The target was the nitrogenase-stabilizing/protective protein NifW from Anaeromyxobacter, or possibly one domain of it.

Target sequence: MGRALEAVRKLDLPRLFAYFGVEADLQRVEASRPAIAARFDAEVRELVRLCPALRERERFTLLREALRLAYEVGTRTVEGAGAAR

The site was largely helical, mixing charged residues, including Glu43, Glu46, Glu58 and Glu65, with nonpolar Leu50, Leu62, Ala66 and Leu69. A loop contributed Cys51, Pro52 and Ala53.

Starting antibody Fv: VH: QVQLVQSGGEVKKPGASVKVSCKASGYTFTDYAISWVRQAPGQGLEWMGWINPKNGETKYAQKVQGRVSMTIDTHTSTANMELRSLRSDDTAVYYCAKGDYLPTPKYTLYGMDVWGQGTTVTVSS VL: DVVMTQSPLSLPVTLGQPASISCRSSQSVKITRVLSLLSWFQQRPGQSPRRLIYKAFFRDSGVPDRFSGSGSGTDFTLKISRVEAEDVGVYYCMQYLQTPLTFGGGTKVEIK

Co-folded model of the target and the binder:
């Protein structure tokens, strides 16, 4: 049994990048951690709500893409608001 | 094994009607939508509509609205499509196809994962 | 209606070489930010369409792994990593986010 949703519930953010195999700069992850986590949680809830009948391999793949998106958007949001202001 | 078996080909005159049947087997018939798609000779695929076999709800493409009726017989696990007032440009192969999901009020999740063998309808005078 | 545009219309390929087919939609076909409701179909000469790819990414059961789908939102690609003789036919994309369900115009793959 694939355990992608269980992993999302149990693992902290750095471990999720490892679990899903998403490349990330861990310094940037830590700098943007609340933004990444909030976005990933929103994407997960949307996916579960709109696509309840996913096969496990489909769920794994889509959660991986949700994490990648959360990383890209979360780091952009924090770095765009950065100390240069 | 999921299978959709369609009725045989038909030759019709303009103004007539045709009814194509599609018998499903190998899955729970009421769990998945049935779409109808046609293909004129040498042309691409054109969606005609779908039916939800659980509640009978239909949606038809605007081009055939008013001339098409899609129905379900759950006793025989059969979907039927009737096209009325036939014209020569209705000459096509007509396919039924099984969806992955029943439609939701907000989004339609029809994948057309299994197709029938097709039914050739020829409309000529 | 969501218009689906495929390119190229005709794709002559050499056996064993890769092939790539583009499909673009006039509107986003995302149901979520990461999930697009787009399928790819193969129609061999004289046969019914066969689904190859659903939800833009996922191969159906029994579809060879030389077929892969990619893309999101409005831009999608079907790739065949090494074309075989049995891959001759017409390939269609289809969006299924909203009715009417709409197909691309098709891409004819043939061996040169």
């Amino acid at each position: 049994m694939g355990r992608a949703l269980e992993a999302v519930r149990k693992l902290d953010l750095p471990r999720l990048f490892a679990y899903f195999g998403v490349e990330a700069d861990l310094q940037r992850v830590e700098a943007s951690r609340p933004a990444i986590a909030a976005r990933f949680d929103a994407e997960v809830r949307e996916l579960v709500r709109l696509c309840p009948a996913l096969r496990e391999r489909e769920r794994f793949t889509l959660l991986r893409e949700a994490l990648r998106l959360a990383y890209e958007v979360g780091t952009r949001t924090v770095e765009g608001a950065g100390a240069a202001r | 094994q999921v299978q959709l078996v369609q009725s045989g080909g038909e030759v019709k005159k303009p103004g007539a009607s045709v009814k194509v049947s599609c018998k499903a087997s190998g899955y729970t018939f009421t769990d998945y939508a049935i779409s109808w798609v046609r293909q004129a000779p040498g042309q691409g695929l054109e969606w005609m509509g779908w039916i939800n076999p659980k509640n009978g709800e239909t949606k038809y493409a605007q081009k055939v609205q008013g001339r098409v009726s899609m129905t379900i017989d759950t006793h025989t696990s059969t979907a039927n499509m009737e096209l009325r007032s036939l014209r020569s440009d209705d000459t096509a192969v007509y396919y039924c196809a099984k969806g992955d999901y029943l439609p939701t009020p907000k989004y339609t999740l029809y994948g057309m994962d299994v197709w029938g063998q097709g039914t050739t309808v020829t409309v000529s005078s | 209606d969501v218009v689906m545009t495929q390119s190229p219309l005709s794709l002559p390929v050499t056996l064993g070489q890769p092939a790539s087919i583009s499909c673009r939609s006039s509107q986003s076909v995302k149901i979520t930010r990461v999930l697009s409701l787009l399928s790819w179909f193969q129609q061999r000469p004289g046969q019914s369409p066969r689904r190859l790819i659903y939800k833009a990414f996922f191969r159906d059961s029994g579809v060879p792994d030389r077929f892969s789908g990619s893309g999101s939102g409005t831009d999608f690609t079907l790739k065949i990593s090494r074309v075989e003789a049995e891959d001759v036919g017409v390939y269609y994309c289809m969006q299924y986010l909203q009715t009417p369900l709409t197909f691309g115009g098709g891409t004819k793959v043939e061996i040169k």

Numbering runs sequentially along each chain, and binder residues are marked VH or VL. All structures and effects described here were computed, not measured. The starting Fv could not be placed reliably on NifW.

## Design 1: VL 34

VL Val34→Phe, in CDR-L1, decreased predicted affinity relative to the start. Neither version had a dependable binding mode, so no contacts could explain the cost of the larger ring.

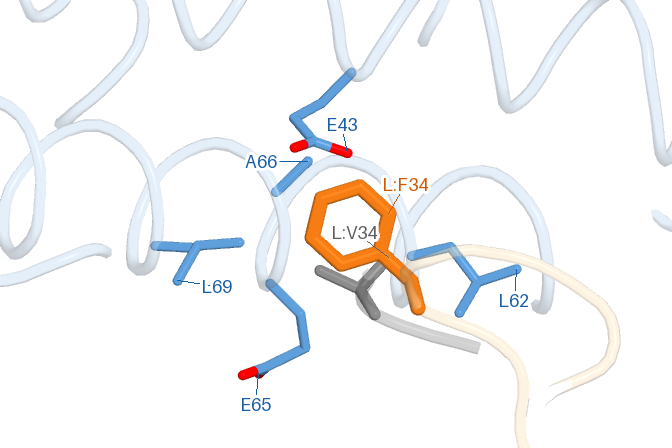
VL Val34→Phe near target Glu43, Glu65 and Leu69, with the old side chain gray, the new one orange and target residues blue. Throughout, dashed lines are the polar contacts of just the one model drawn; the description keeps to bonds found in a majority of the models.

## Design 2: VL 35 and 58

The predicted effect of VL Leu35→Asp/Phe58→Gln was negative. Polar groups replaced hydrophobic ones in CDR-L1 and CDR-L2, but placement stayed too uncertain to interpret. The start remained the current lead.

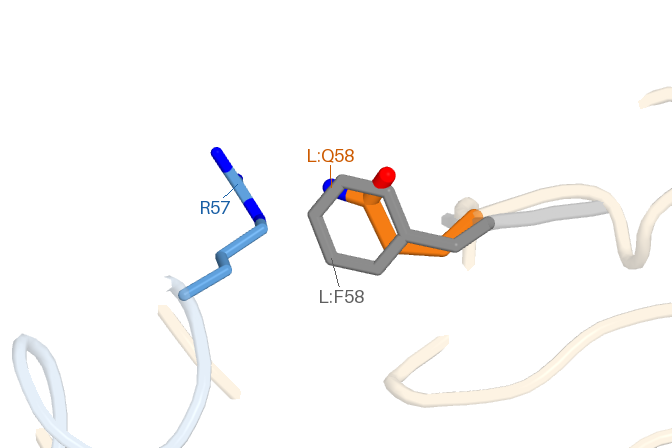
VL Phe58→Gln near target Arg57, with the old binder superimposed on the new pose.

## Design 3: VH 109

VH Leu109→Gln increased predicted affinity and became the current lead. The Fv now adopted a defined pose, although this CDR-H3 glutamine made no consistent target contact. Its benefit may have been indirect, perhaps through loop conformation.

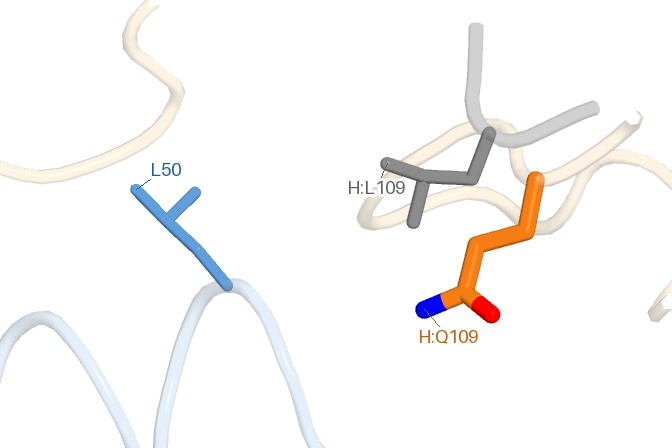
VH Leu109→Gln, shown with target Leu50.

## Design 4: VH 102

With VH Leu102→Val, the Fv was expected to be a stronger binder, and the mutation was carried forward. Neither side chain steadily engaged NifW. Elsewhere, VH Tyr101 gained packing against target Ala53, VL Ile31 against target Leu50, and VL Val34 against target Glu43. Packing was lost between VL Arg33 and target Glu43, and between VL Phe57 and target Leu62. The smaller CDR-H3 residue may have let neighbouring loops settle differently.

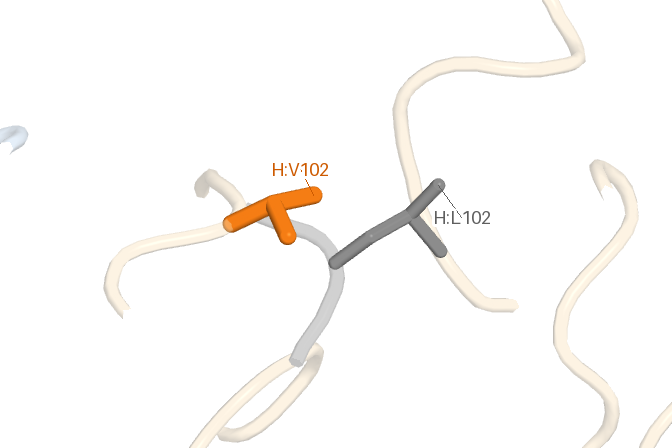
VH Leu102→Val, with the old binder overlaid on the new pose and no target residue near enough to draw.

## Design 5: VL 58

Predicted affinity decreased sharply with VL Phe58→Ile. The ring had rested against target Glu58, Thr61 and Leu62, and without it the pose became uncertain. In this background, a smaller, branched side chain may have covered that patch inadequately.

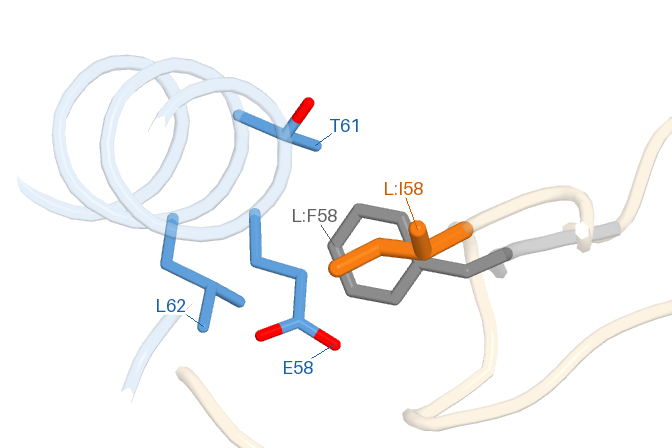
VL Phe58→Ile beside target Glu58, Thr61 and Leu62.

## Design 6: VH 101, VL 35 and 58

VH Tyr101→Lys/VL Leu35→Val/VL Phe58→Arg had a strongly negative predicted effect. In the current lead, the tyrosine met target Ala53, while the leucine and phenylalanine converged on target Leu62. No reliable pose remained. Trading rings for positive charges and shortening the leucine plausibly disrupted packing, though the contributions could not be separated.

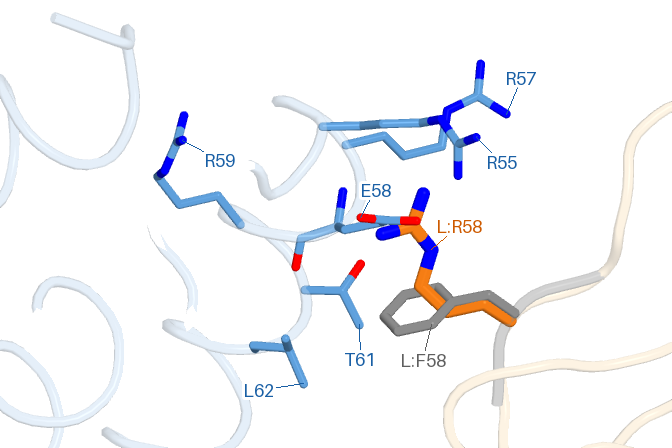
VL Phe58→Arg overlaid on the earlier pose, near target Arg57, Glu58, Thr61 and Leu62.

## Design 7: VH 101 and VL 35

VH Tyr101→Val/VL Leu35→Ser was expected to be a weaker binder. The valine only grazed target Ala53, while the serine still reached target Leu62, offering it less nonpolar surface. Elsewhere, VL Ile31 lost contact with target Cys51, VL Tyr54 its hydrogen bond to target Arg55, and VL Lys55 its salt bridge to target Glu58. Together, the smaller side chains appeared to loosen the wider interface.

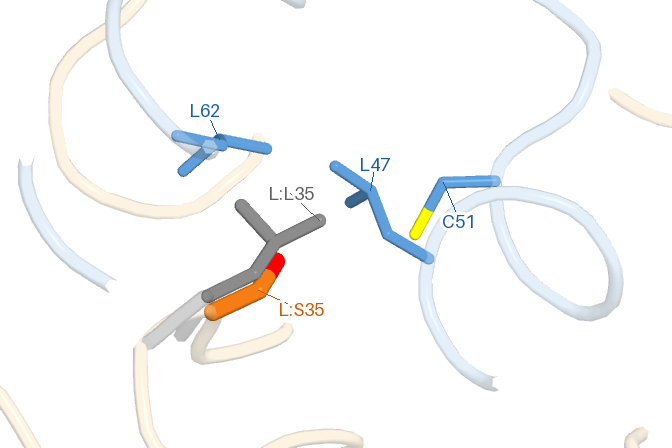
VL Leu35→Ser among target Leu47, Cys51 and Leu62.

## Design 8: VL 32

VL Thr32→Ser caused a large decrease in predicted affinity. Threonine had hydrogen-bonded to target Glu43 and lain against target Glu46 and Leu47. Serine retained a hydroxyl, yet the binding mode became unresolved, suggesting that the methyl group supported packing or loop shape in this background.

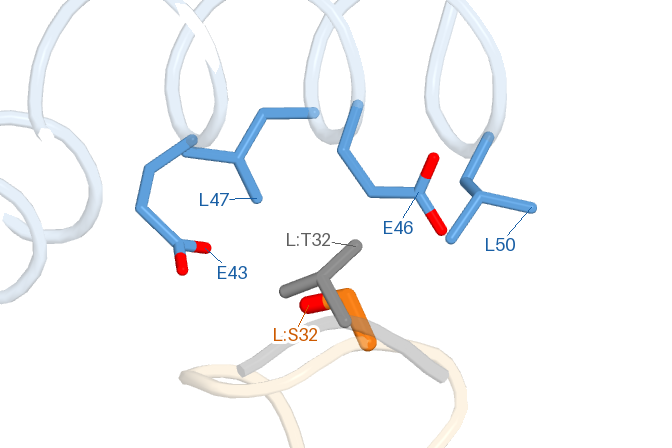
VL Thr32→Ser with target Glu43, Glu46, Leu47 and Leu50.

## Design 9: VL 34

For VL Val34→Pro, the predicted effect was strongly negative. Valine had nestled among target Glu43, Glu65, Ala66 and Leu69, whereas the variant had no settled position. Proline restricts the backbone and lacks an amide hydrogen, which may have distorted CDR-L1.

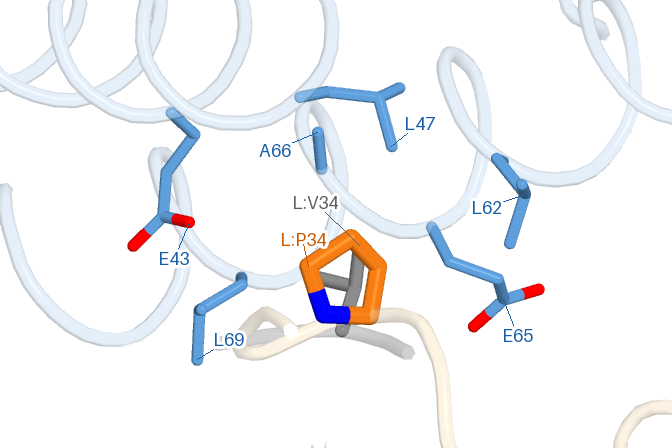
VL Val34→Pro near target Glu43, Glu65, Ala66 and Leu69.

## Design 10: VH 104 and VL 35

A much weaker binder was expected from VH Thr104→Val/VL Leu35→Glu. The threonine had merely brushed target Leu50, while the leucine had packed against target Leu62. A charge beside that hydrophobic residue could explain the loss of a defined pose, but neither mutation was tested alone.

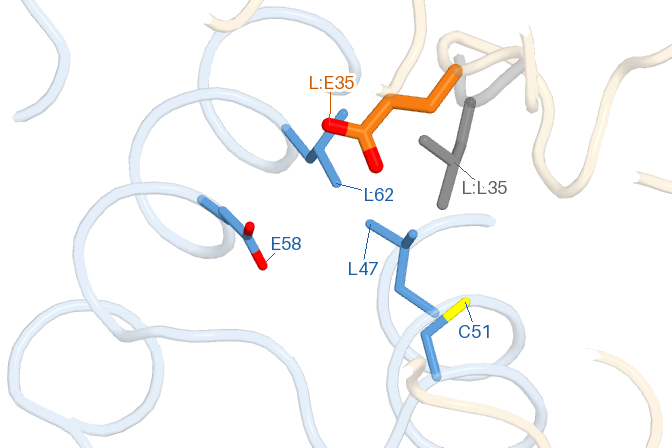
VL Leu35→Glu superimposed on the earlier pose, with target Leu47, Cys51, Glu58 and Leu62.

## Design 11: VH 34, VL 32 and 33

VH Ile34→Asn/VL Thr32→Ser/VL Arg33→Phe greatly decreased predicted affinity. The CDR-H1 isoleucine had no regular target partner. VL Arg33 had formed salt bridges with target Glu43 and Glu46, a backbone hydrogen bond to Glu43, and packing with Leu69. Phenylalanine cannot form salt bridges, and the variant could not be placed confidently, but the serine alone had already unsettled the pose.

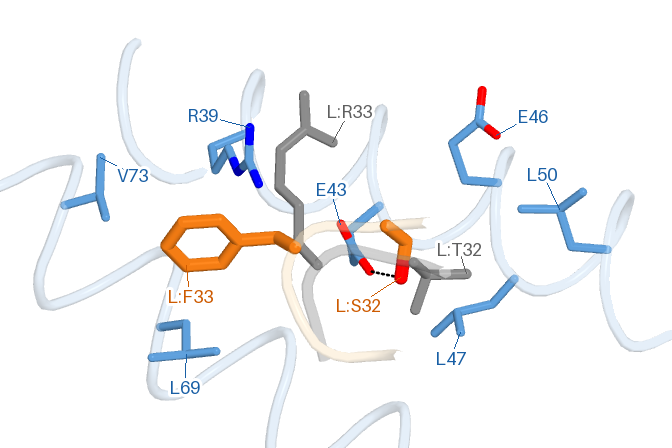
VL Thr32→Ser/Arg33→Phe near target Glu43, Glu46, Leu47 and Leu69.

## Design 12: VH 100 and 102

The predicted effect of VH Asp100→Trp/Val102→Leu was large and negative. The aspartate had made marginal contact with target Arg55, and the valine had no steady partner. The pose became unreliable. Since Design 3 held a pose with VH Leu102, the bulky tryptophan probably contributed, perhaps by reshaping CDR-H3.

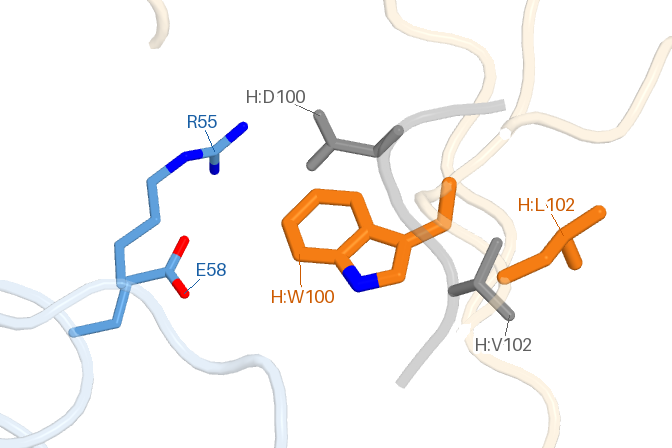
VH Asp100→Trp/Val102→Leu overlaid on the earlier pose, with target Arg55 and Glu58.

## Design 13: VH 103, VL 32 and 58

VH Pro103→Glu/VL Thr32→Asn/VL Phe58→Tyr was expected to be a far weaker binder. The proline had no persistent contact, but the threonine had bonded to target Glu43 and the phenylalanine had covered target Thr61 and Leu62. No clear binding mode survived, possibly because of altered loop shape or added polarity.

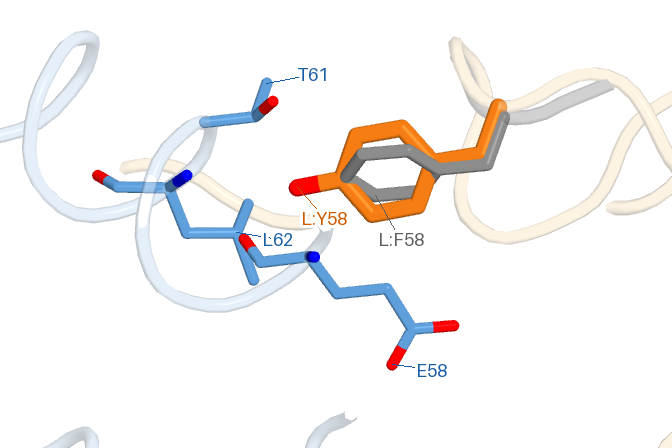
VL Phe58→Tyr placed on the earlier pose, beside target Glu58, Thr61 and Leu62.

## Design 14: VL 33, 35 and 54

Predicted affinity decreased steeply with VL Arg33→Asp/Leu35→Gln/Tyr54→Pro. These mutations reversed the charge facing target Glu43 and Glu46, put a polar group by target Leu62, and removed a framework tyrosine that had hydrogen-bonded to target Arg55 and Glu58. Placement became uncertain, with no single cause identifiable. Design 4 remained the current lead.

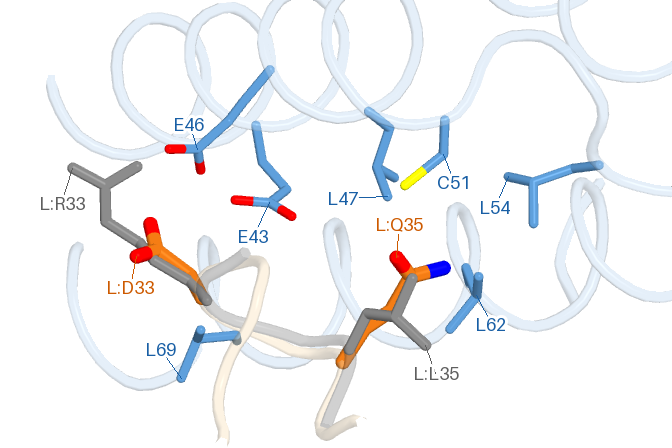
VL Arg33→Asp/Leu35→Gln overlaid on the earlier pose, near target Glu43, Glu46, Leu47 and Leu62.

## Design 15: VL 33 and 58

VL Arg33→Glu/Phe58→Ile had a positive predicted effect and became the current lead. The glutamate gave up arginine's salt bridges but kept the backbone hydrogen bond to target Glu43 and contact with Leu69. The isoleucine covered target Glu58, Thr61 and Leu62, as phenylalanine had.

VL Val34 gained a backbone hydrogen bond to target Glu43, VL Leu35 reached target Leu47, and VL Phe57 met target Glu65. VH Tyr101, VL Ile31 and VL Thr32 lost packing with target Ala53, Cys51 and Leu47, respectively.

Only VL Arg33→Glu separated this design from Design 5, so it accounted for the rescue when isoleucine was present. Charge pairing would not favor glutamate beside an acidic patch, so a shift in how CDR-L1 sat seemed more plausible.

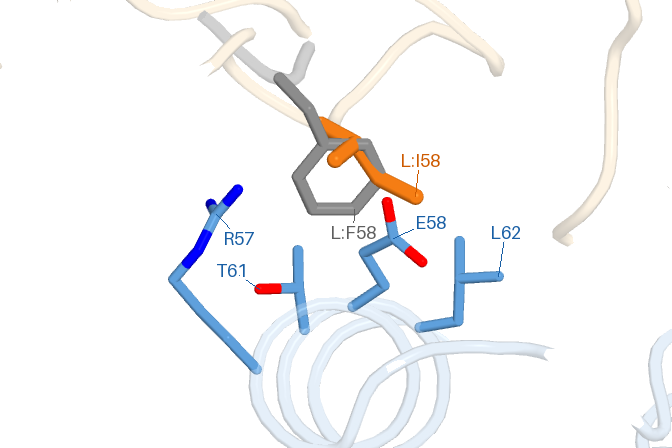
VL Phe58→Ile with target Arg57, Glu58, Thr61 and Leu62.

## Design 16: VH 105, VL 32 and 36

VH Pro105→Arg/VL Thr32→Ser/VL Ser36→Leu increased predicted affinity, and all were kept. VH 105 and VL 36 had no stable target contact before or after. The serine lost threonine's hydrogen bond to target Glu43 and only skimmed Glu46 and Leu50. VL Glu33 and VL Val34 also lost their backbone bonds to target Glu43, and the glutamate replaced the valine in packing against it. VL Leu35 gained contact with target Leu50. These contacts did not readily explain the gain, and no individual mutation could be credited.

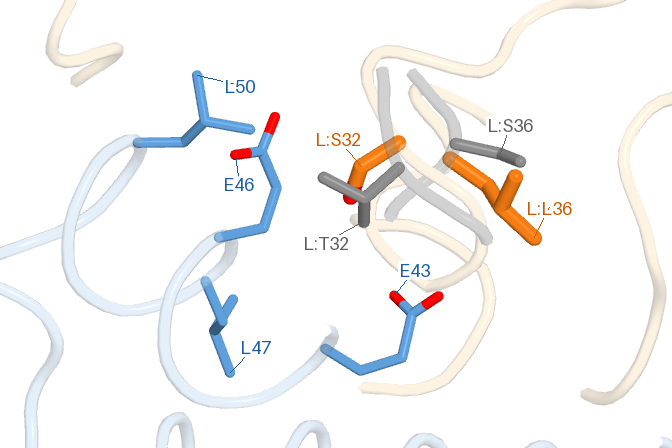
VL Thr32→Ser/Ser36→Leu with target Glu43, Glu46, Leu47 and Leu50.

## The resulting Fv

Design 16 was the best overall, with a confidently modelled interface and far higher predicted affinity than the start. It carried VH Leu102→Val/Pro105→Arg/Leu109→Gln and VL Thr32→Ser/Arg33→Glu/Ser36→Leu/Phe58→Ile.

Final sequence: VH: QVQLVQSGGEVKKPGASVKVSCKASGYTFTDYAISWVRQAPGQGLEWMGWINPKNGETKYAQKVQGRVSMTIDTHTSTANMELRSLRSDDTAVYYCAKGDYVPTRKYTQYGMDVWGQGTTVTVSS VL: DVVMTQSPLSLPVTLGQPASISCRSSQSVKISEVLLLLSWFQQRPGQSPRRLIYKAFIRDSGVPDRFSGSGSGTDFTLKISRVEAEDVGVYYCMQYLQTPLTFGGGTKVEIK

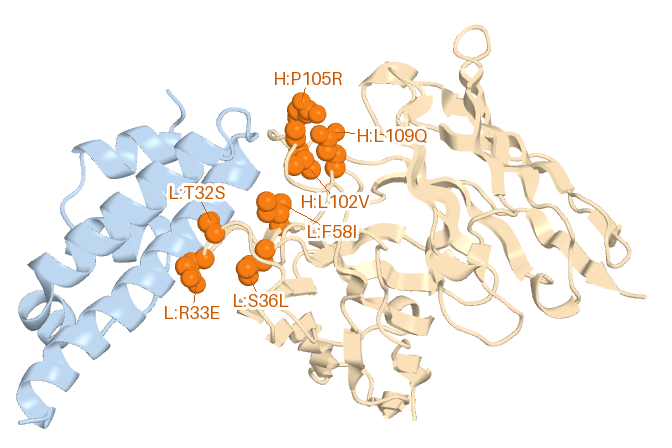
The final complex, with NifW pale blue, the Fv pale orange and side chains differing from the start as orange spheres.

## What NifW wants from a binder

The predictions favored a largely hydrophobic interface carried by VL. In CDR-L1, aliphatic VL Ile31 met target Leu50, VL Leu35 met target Leu50 and Cys51, and VL Val34 met target Glu65 and Ala66. In CDR-L2, nonpolar VL Phe57 and VL Ile58 covered the patch around target Leu62. VL Tyr54 hydrogen-bonded to target Glu58, and VL Arg59 made a backbone hydrogen bond with target Arg57. VL 33 did not need a positive charge, as glutamate there packed against target Glu43 and Leu69.

In CDR-H3, VH Tyr101 and VH Pro103 touched target Ala53 and Cys51, while valine at VH 102 and glutamine at VH 109 were favored without steady contact.

The predictions disfavored phenylalanine or proline at VL 34, tryptophan at VH 100 and, though only tested in combinations, polar residues at VL 35. Serine at VL 32 and isoleucine at VL 58 were strongly disfavored as single mutations, so they are best used only alongside the changes that accompanied them here.